# Antibody Fv variants against an Actinomycetota anti-sigma factor

The target was an anti-sigma factor from Actinomycetota.

Target sequence: MSDRISLTIPARAQYTGVATLVLGGIGSRLDLPYERMDDLQLAVLSVLESGAEQEITVEVEAVAGQLRVSLGPLAEGSGSSQGLGRVLDPLVDSFESVQRGGREWLELELSC

Starting Fv, with heavy (HC) and light (LC) chains each numbered sequentially: VH: EVQLVQSGAEVKKPGASVKVSCKASGYIFSIYTIHWVRQAPGQGLEWIGGIFPFRRKTYYRRKFQGRVTMTADTSTSTVYMELSSLRSEDTAVYYCARNFLPYPFGGSALDYWGQGTLVTVSS VL: DVQVTQSPSSLSASVGDRVTITCRSSQSVKNIYGITLLSWYLHKPGKAPQLLIYDVSSRASGVPDRFSGSGSGTDFTLTISSLQPEDFATYYCLQGLSSSATFGQGTKVEIK

All structures and binding changes described here were computed by a model, and none was measured.

## 1. HC position 103

Swapping HC tyrosine 103 to arginine, in CDR-H3, was predicted to impair binding greatly. The tyrosine had no steady target contact, whereas the arginine hydrogen-bonded to the backbone of target Arg86. That new bond did not explain the loss, although bringing a positive charge toward another arginine may have been costly. The starting design remained the template, the best design so far and the basis for the next variant.

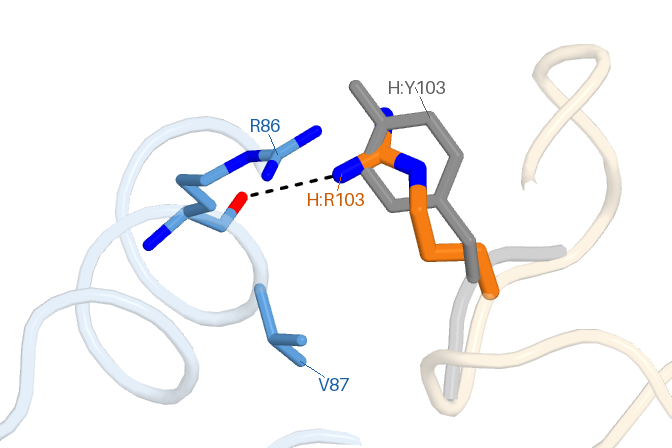
HC tyrosine 103 to arginine, with the old side chain in gray, the new one in orange, and target Arg86 and Val87 in blue. In every panel, a dashed line is a polar contact in that particular model; a bond that most other predictions lack is treated as absent in the text.

## 2. HC positions 30 and 54

With HC serine 30 to tyrosine and HC phenylalanine 54 to asparagine, predicted binding was much weaker. Ser30, in CDR-H1, had only grazed target Leu45, while Phe54, in CDR-H2, had packed against target Gln41, Leu42 and Leu45. The variant could not be placed reliably on the target. A small polar amide is probably a poor cover for leucines, but the bulky new tyrosine could also have contributed.

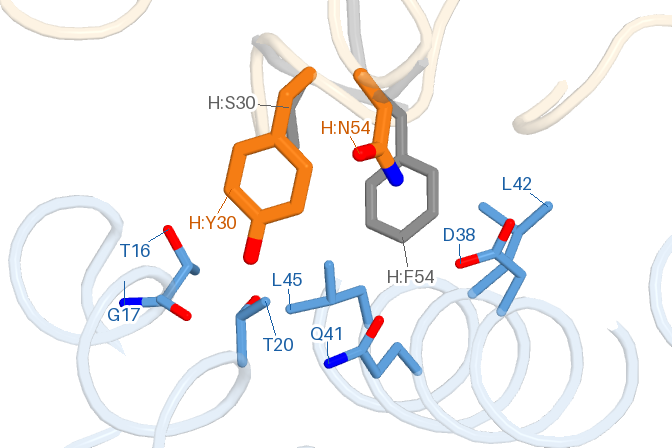
HC serine 30 to tyrosine and phenylalanine 54 to asparagine, overlaid on the template's pose near target Thr16, Gln41, Leu42 and Leu45.

## 3. HC positions 54 and 101

HC phenylalanine 54 to valine, paired with HC leucine 101 to valine, came out far behind in the prediction. In the template, Phe54 lay on the target helix bearing Leu42 and Leu45, and Leu101 of CDR-H3 rested against target Gly83 and Arg86. Both swaps kept hydrophobic character but shortened the side chain's reach. No dependable pose emerged to show what the valines touched.

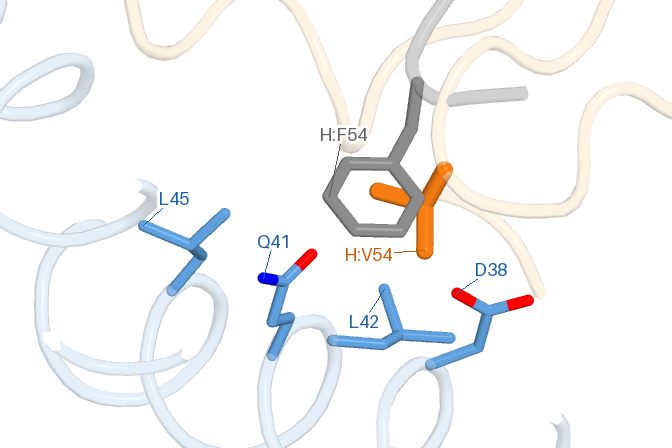
HC phenylalanine 54 to valine, with target Asp38, Gln41, Leu42 and Leu45.

## 4. HC positions 28 and 98

The predicted effect of HC isoleucine 28 to proline with HC arginine 98 to asparagine was strongly negative. Ile28, in CDR-H1, had packed against target Thr16, Leu48 and Glu49 and made a backbone hydrogen bond to that glutamate, which Arg98 of CDR-H3 only brushed. The new pose was uncertain. Proline has no backbone NH to donate, and asparagine removed a nearby positive charge, so either swap could have weakened the hold on target Glu49.

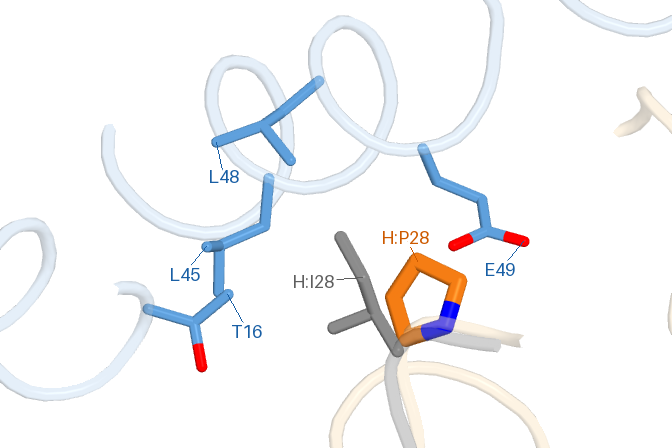
HC isoleucine 28 to proline, overlaid on the template's pose beside target Thr16, Leu45, Leu48 and Glu49.

## 5. HC position 31 and LC position 33

A variant combining HC isoleucine 31 to glutamine and LC tyrosine 33 to phenylalanine was predicted to bind much worse. HC Ile31, in CDR-H1, had sat against target Leu42, Leu45 and Glu49, and LC Tyr33, in CDR-L1, against target Pro90. The model did not settle on a binding mode. Glutamine may have been too polar for the leucines, though its effect could not be separated from the loss of the tyrosine hydroxyl.

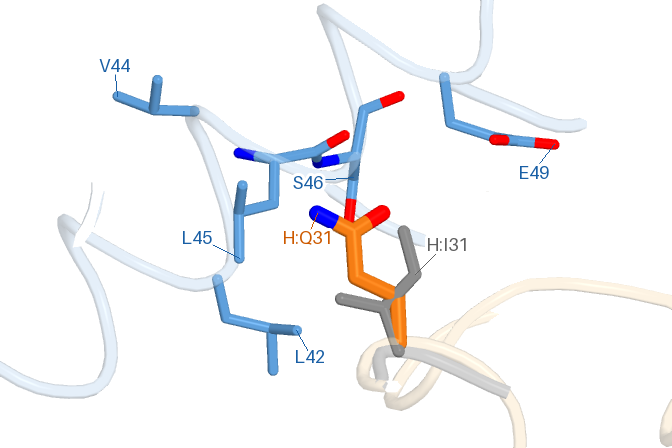
HC isoleucine 31 to glutamine, superimposed on the template's pose with target Leu42, Leu45, Ser46 and Glu49.

## 6. HC position 31 and LC position 33

HC isoleucine 31 to valine together with LC tyrosine 33 to isoleucine was predicted to impair binding severely. The first swap trimmed a carbon from the side chain facing target Leu42, Leu45 and Glu49, and the second removed the ring lying on target Pro90. Aromatic rings often stack well on proline, but without a trustworthy pose the cause stayed open.

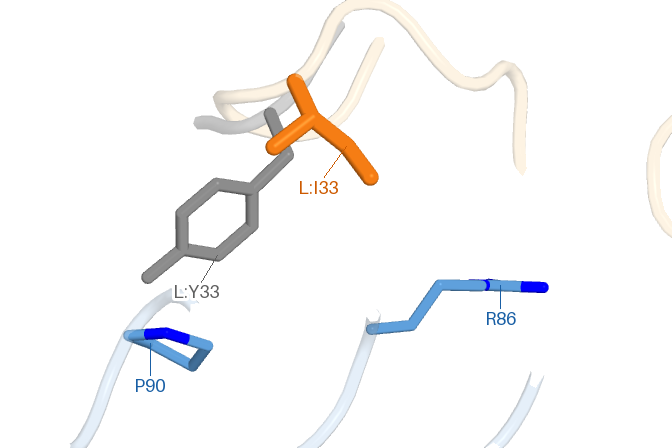
LC tyrosine 33 to isoleucine, superimposed on the template's pose with target Arg86 and Pro90.

## 7. HC position 54

On its own, HC phenylalanine 54 to valine made predicted binding far weaker. With the ring gone from target Gln41, Leu42 and Leu45, the Fv had no reliable placement. This swap was therefore enough for a large loss without the HC Leu101 change of variant 3. A short, branched side chain probably could not span the helix surface as the ring had.

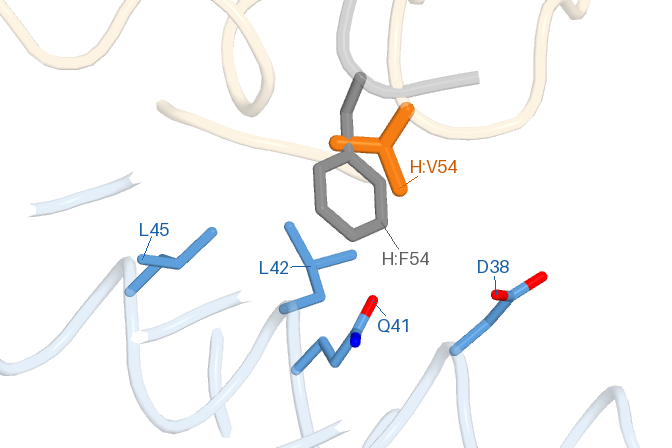
HC phenylalanine 54 to valine, beside target Asp38, Gln41, Leu42 and Leu45.

## 8. HC position 52

Changing HC phenylalanine 52 to lysine, in CDR-H2, had a strongly negative predicted effect. The ring had covered target Leu42, and the lysine variant could not be positioned with confidence. A flexible, charged side chain was presumably ill suited to this nonpolar spot, where burial would strip its amine of water.

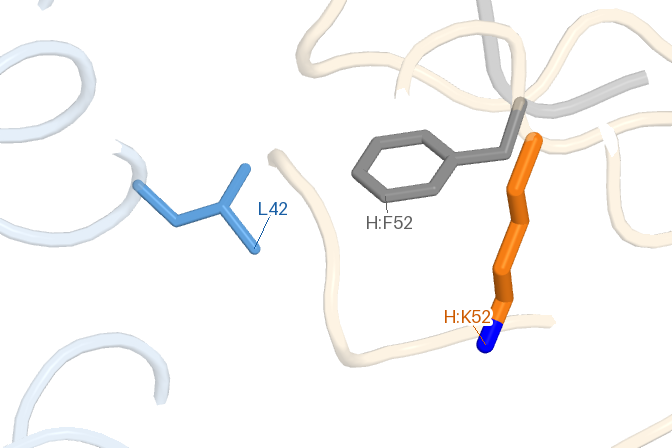
HC phenylalanine 52 to lysine, next to target Leu42.

## 9. HC position 31

HC isoleucine 31 to valine, this time alone, was predicted to bind worse. Valine kept the packing against target Leu42 and Leu45 but no longer reached Glu49, and HC Pro102 lost its contact with target Val87. Isoleucine's extra carbon seemed to help seat the Fv. The loss was smaller than in variant 6, suggesting that the LC swap there had added to the cost.

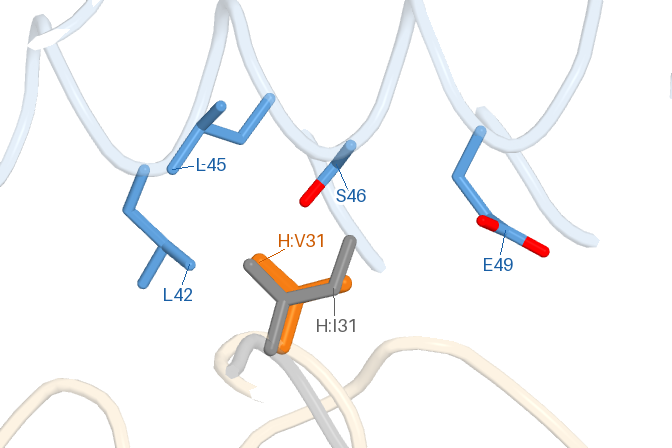
HC isoleucine 31 to valine, with target Leu42, Leu45, Ser46 and Glu49.

## 10. HC position 31

The swap of HC isoleucine 31 to leucine came out far behind in the prediction. Leucine retained target Leu45 and Glu49 but gave up Leu42. Elsewhere, HC Phe105 gained packing against target Arg86, and HC Leu101 left target Gly83. Since leucine and isoleucine are isomers, shape probably mattered, and the milder loss with valine fitted a preference for branching at the beta carbon.

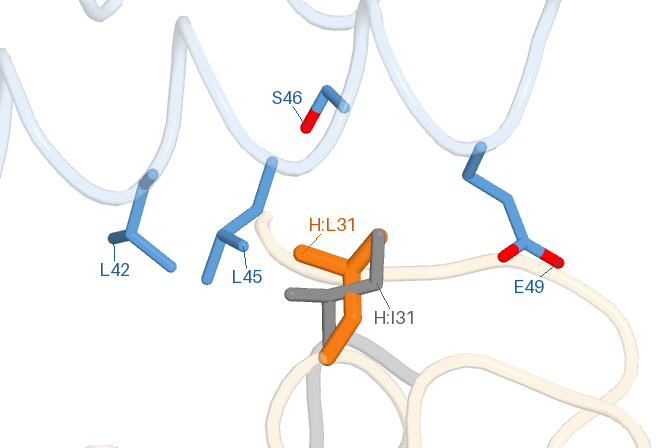
HC isoleucine 31 to leucine, with target Leu42, Leu45, Ser46 and Glu49.

## 11. HC position 100 and LC position 30

With HC phenylalanine 100 to arginine and LC lysine 30 to leucine, predicted binding was weaker. Neither original residue had held a steady target contact, nor did the new leucine in CDR-L1. The arginine, in CDR-H3, came close to target Arg86, where repulsion was a possible cost. HC Ile28 also picked up target Leu45, while HC Leu101 lost target Gly83.

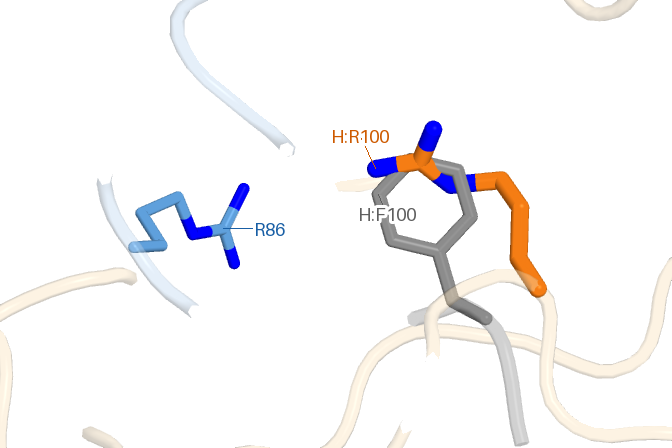
HC phenylalanine 100 to arginine, near target Arg86.

## 12. HC position 108 and LC position 31

HC serine 108 to aspartate combined with LC asparagine 31 to aspartate was predicted to improve binding. Neither position had engaged the target consistently. LC Asp31, in CDR-L1, now formed a salt bridge with target Arg86, which already paired with LC Asp55, while HC Asp108 in CDR-H3 made no steady contact. Added negative charge around the arginine was a plausible explanation, although neither swap was tested alone. Both were carried forward in the new template.

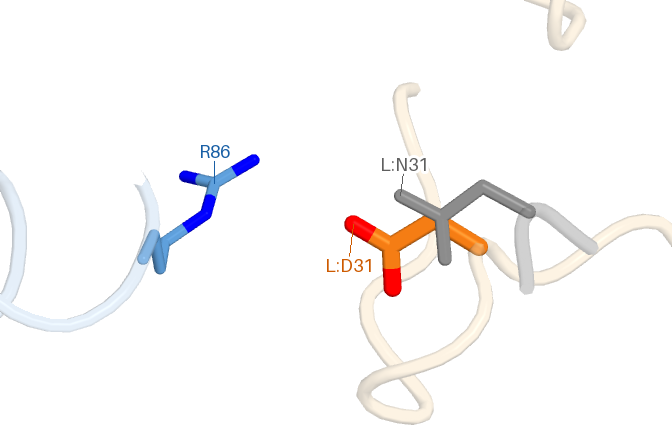
LC asparagine 31 to aspartate, near target Arg86.

## 13. HC position 103

HC tyrosine 103 to arginine, repeated on the new template, came out ahead in the prediction. Here the tyrosine had lightly touched target Leu42, Arg86, Val87 and Pro90. The arginine sat near the like charge of target Arg86, which did not explain a gain. The added aspartates may have offset that charge, reversing the outcome of variant 1. This variant became the template.

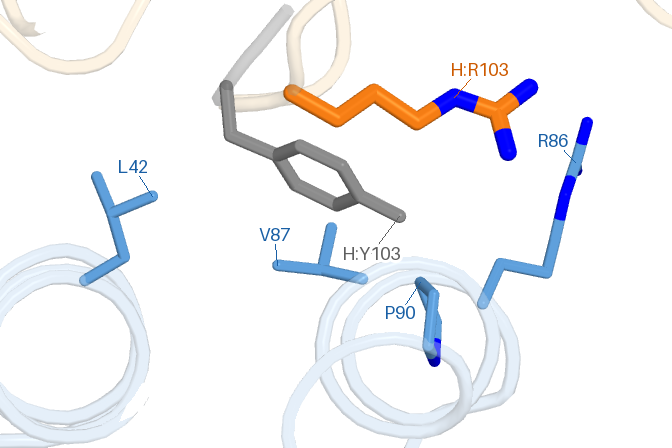
HC tyrosine 103 to arginine, with target Leu42, Arg86, Val87 and Pro90.

## 14. HC position 103

After a swap of HC arginine 103 to proline, the Fv was predicted to bind much worse. Proline removed the positive charge beside target Arg86 and only skimmed target Leu42 and Val87. HC Ile31 regained target Leu42, a contact the template had lost, and HC Phe105 met target Arg86. These contacts did not account for the decline, but proline may have restricted the shape of CDR-H3.

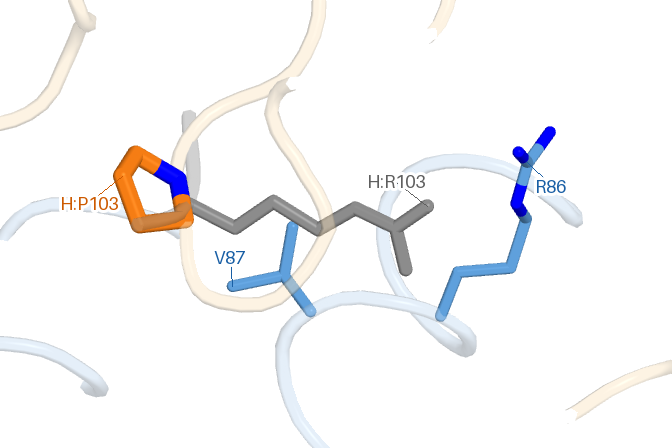
HC arginine 103 to proline, with target Arg86 and Val87.

## 15. HC positions 28 and 32

For HC isoleucine 28 to tyrosine plus HC tyrosine 32 to lysine, both in CDR-H1, the predicted effect was large and negative. Tyr28 kept target Leu48 and Glu49 and reached Arg12 and Ala13, but lost Thr16 and the backbone hydrogen bond to Glu49. Lys32 replaced the tyrosine's packing and hydrogen bond to that glutamate with a salt bridge.

Contacts acquired since the start also disappeared: HC Phe54 left target Asp38, and HC Arg55 lost its salt bridge to target Asp39. The swaps may thus have disturbed the seating of neighboring CDR-H2.

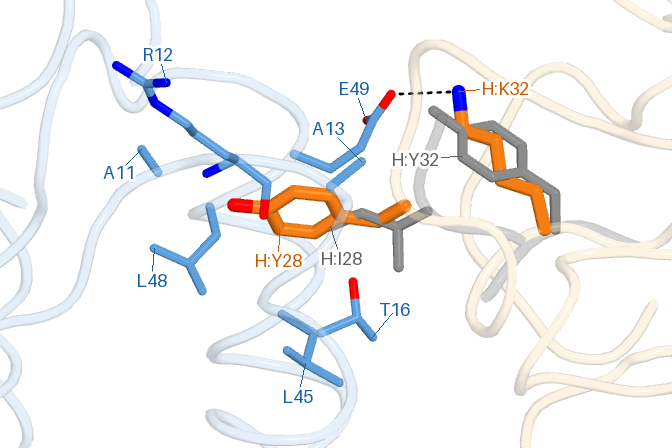
HC isoleucine 28 to tyrosine and tyrosine 32 to lysine, with target Arg12, Ala13, Thr16, Leu48 and Glu49.

## 16. HC positions 30 and 103

HC serine 30 to threonine with HC arginine 103 to asparagine left predicted binding much weaker. Threonine, like serine, merely brushed target Leu45. Asparagine removed the charge near target Arg86 and packed against target Val87. HC Ile31 recovered target Leu42, and HC Asp108 formed a salt bridge with target Arg86. These apparently favorable contacts left the loss unexplained.

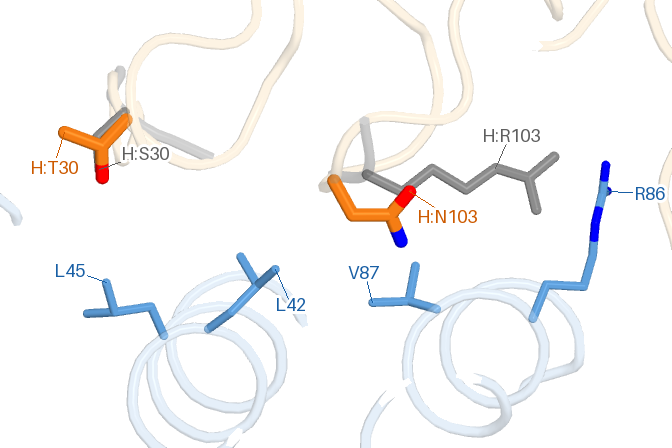
HC serine 30 to threonine and arginine 103 to asparagine, with target Leu42, Leu45, Arg86 and Val87.

## 17. HC positions 31 and 108

Pairing HC isoleucine 31 to glutamine with HC aspartate 108 to tryptophan was predicted to impair binding greatly. Ile31 had packed against target Leu45 and Glu49, and Asp108 had been in marginal contact with target Arg86. No reliable pose was found. Lost hydrophobic packing, lost negative charge or the bulk of tryptophan could each have contributed, and the template was kept.

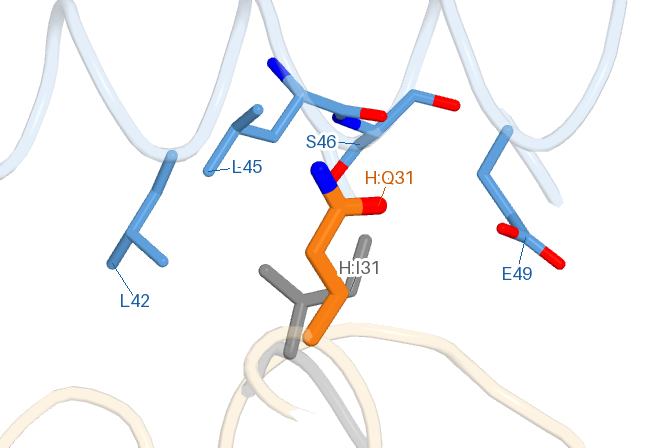
HC isoleucine 31 to glutamine, overlaid on the template's pose with target Leu42, Leu45, Ser46 and Glu49.

## The resulting design

Variant 13 was the best overall, carrying HC serine 108 to aspartate, LC asparagine 31 to aspartate and HC tyrosine 103 to arginine. It was predicted to bind far better than the starting Fv, and its interface was modelled with confidence.

Final sequences: VH: EVQLVQSGAEVKKPGASVKVSCKASGYIFSIYTIHWVRQAPGQGLEWIGGIFPFRRKTYYRRKFQGRVTMTADTSTSTVYMELSSLRSEDTAVYYCARNFLPRPFGGDALDYWGQGTLVTVSS VL: DVQVTQSPSSLSASVGDRVTITCRSSQSVKDIYGITLLSWYLHKPGKAPQLLIYDVSSRASGVPDRFSGSGSGTDFTLTISSLQPEDFATYYCLQGLSSSATFGQGTKVEIK

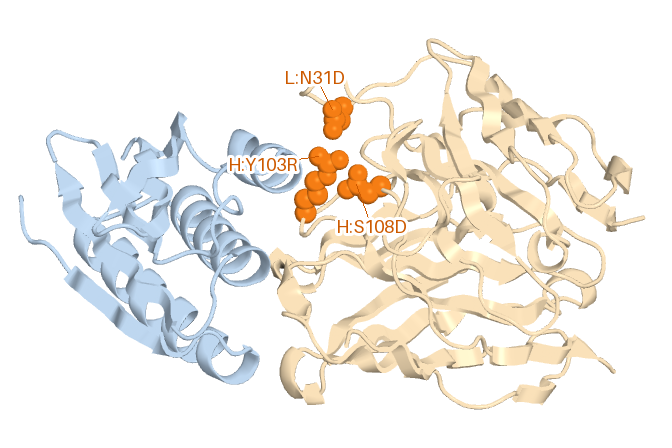
The whole final complex, with the target in pale blue, the Fv in pale orange and the side chains that differ from the start as orange spheres.

## What the predictions favored

Along the target helix from Asp38 to Glu49, the predictions favored closely fitted hydrophobic side chains: aromatic rings at HC 52 and 54 over target Leu42, and isoleucine at HC 31 against target Leu45. HC Ile28 and Tyr32 held target Glu49 through packing and hydrogen bonds, though they were changed only in paired swaps. At the acidic end opposite, HC Arg55 paired with target Asp39.

Around target Arg86, the favored arrangement combined acidic partners, LC Asp31 and Asp55 with HC Asp108 nearby, and packing from HC Leu101, LC Tyr33 and LC Ile35. LC Tyr33 also hydrogen-bonded to that arginine's backbone, while HC Leu101 and Pro102 covered target Val87. Arginine at HC 103 was favored only once the added aspartates were present.

The predictions argued against shrinking HC Phe54, putting a charge at HC 52, reshaping HC Ile31 even conservatively, placing proline at HC 103, and adding positive charge near target Arg86 without extra acidic residues around it.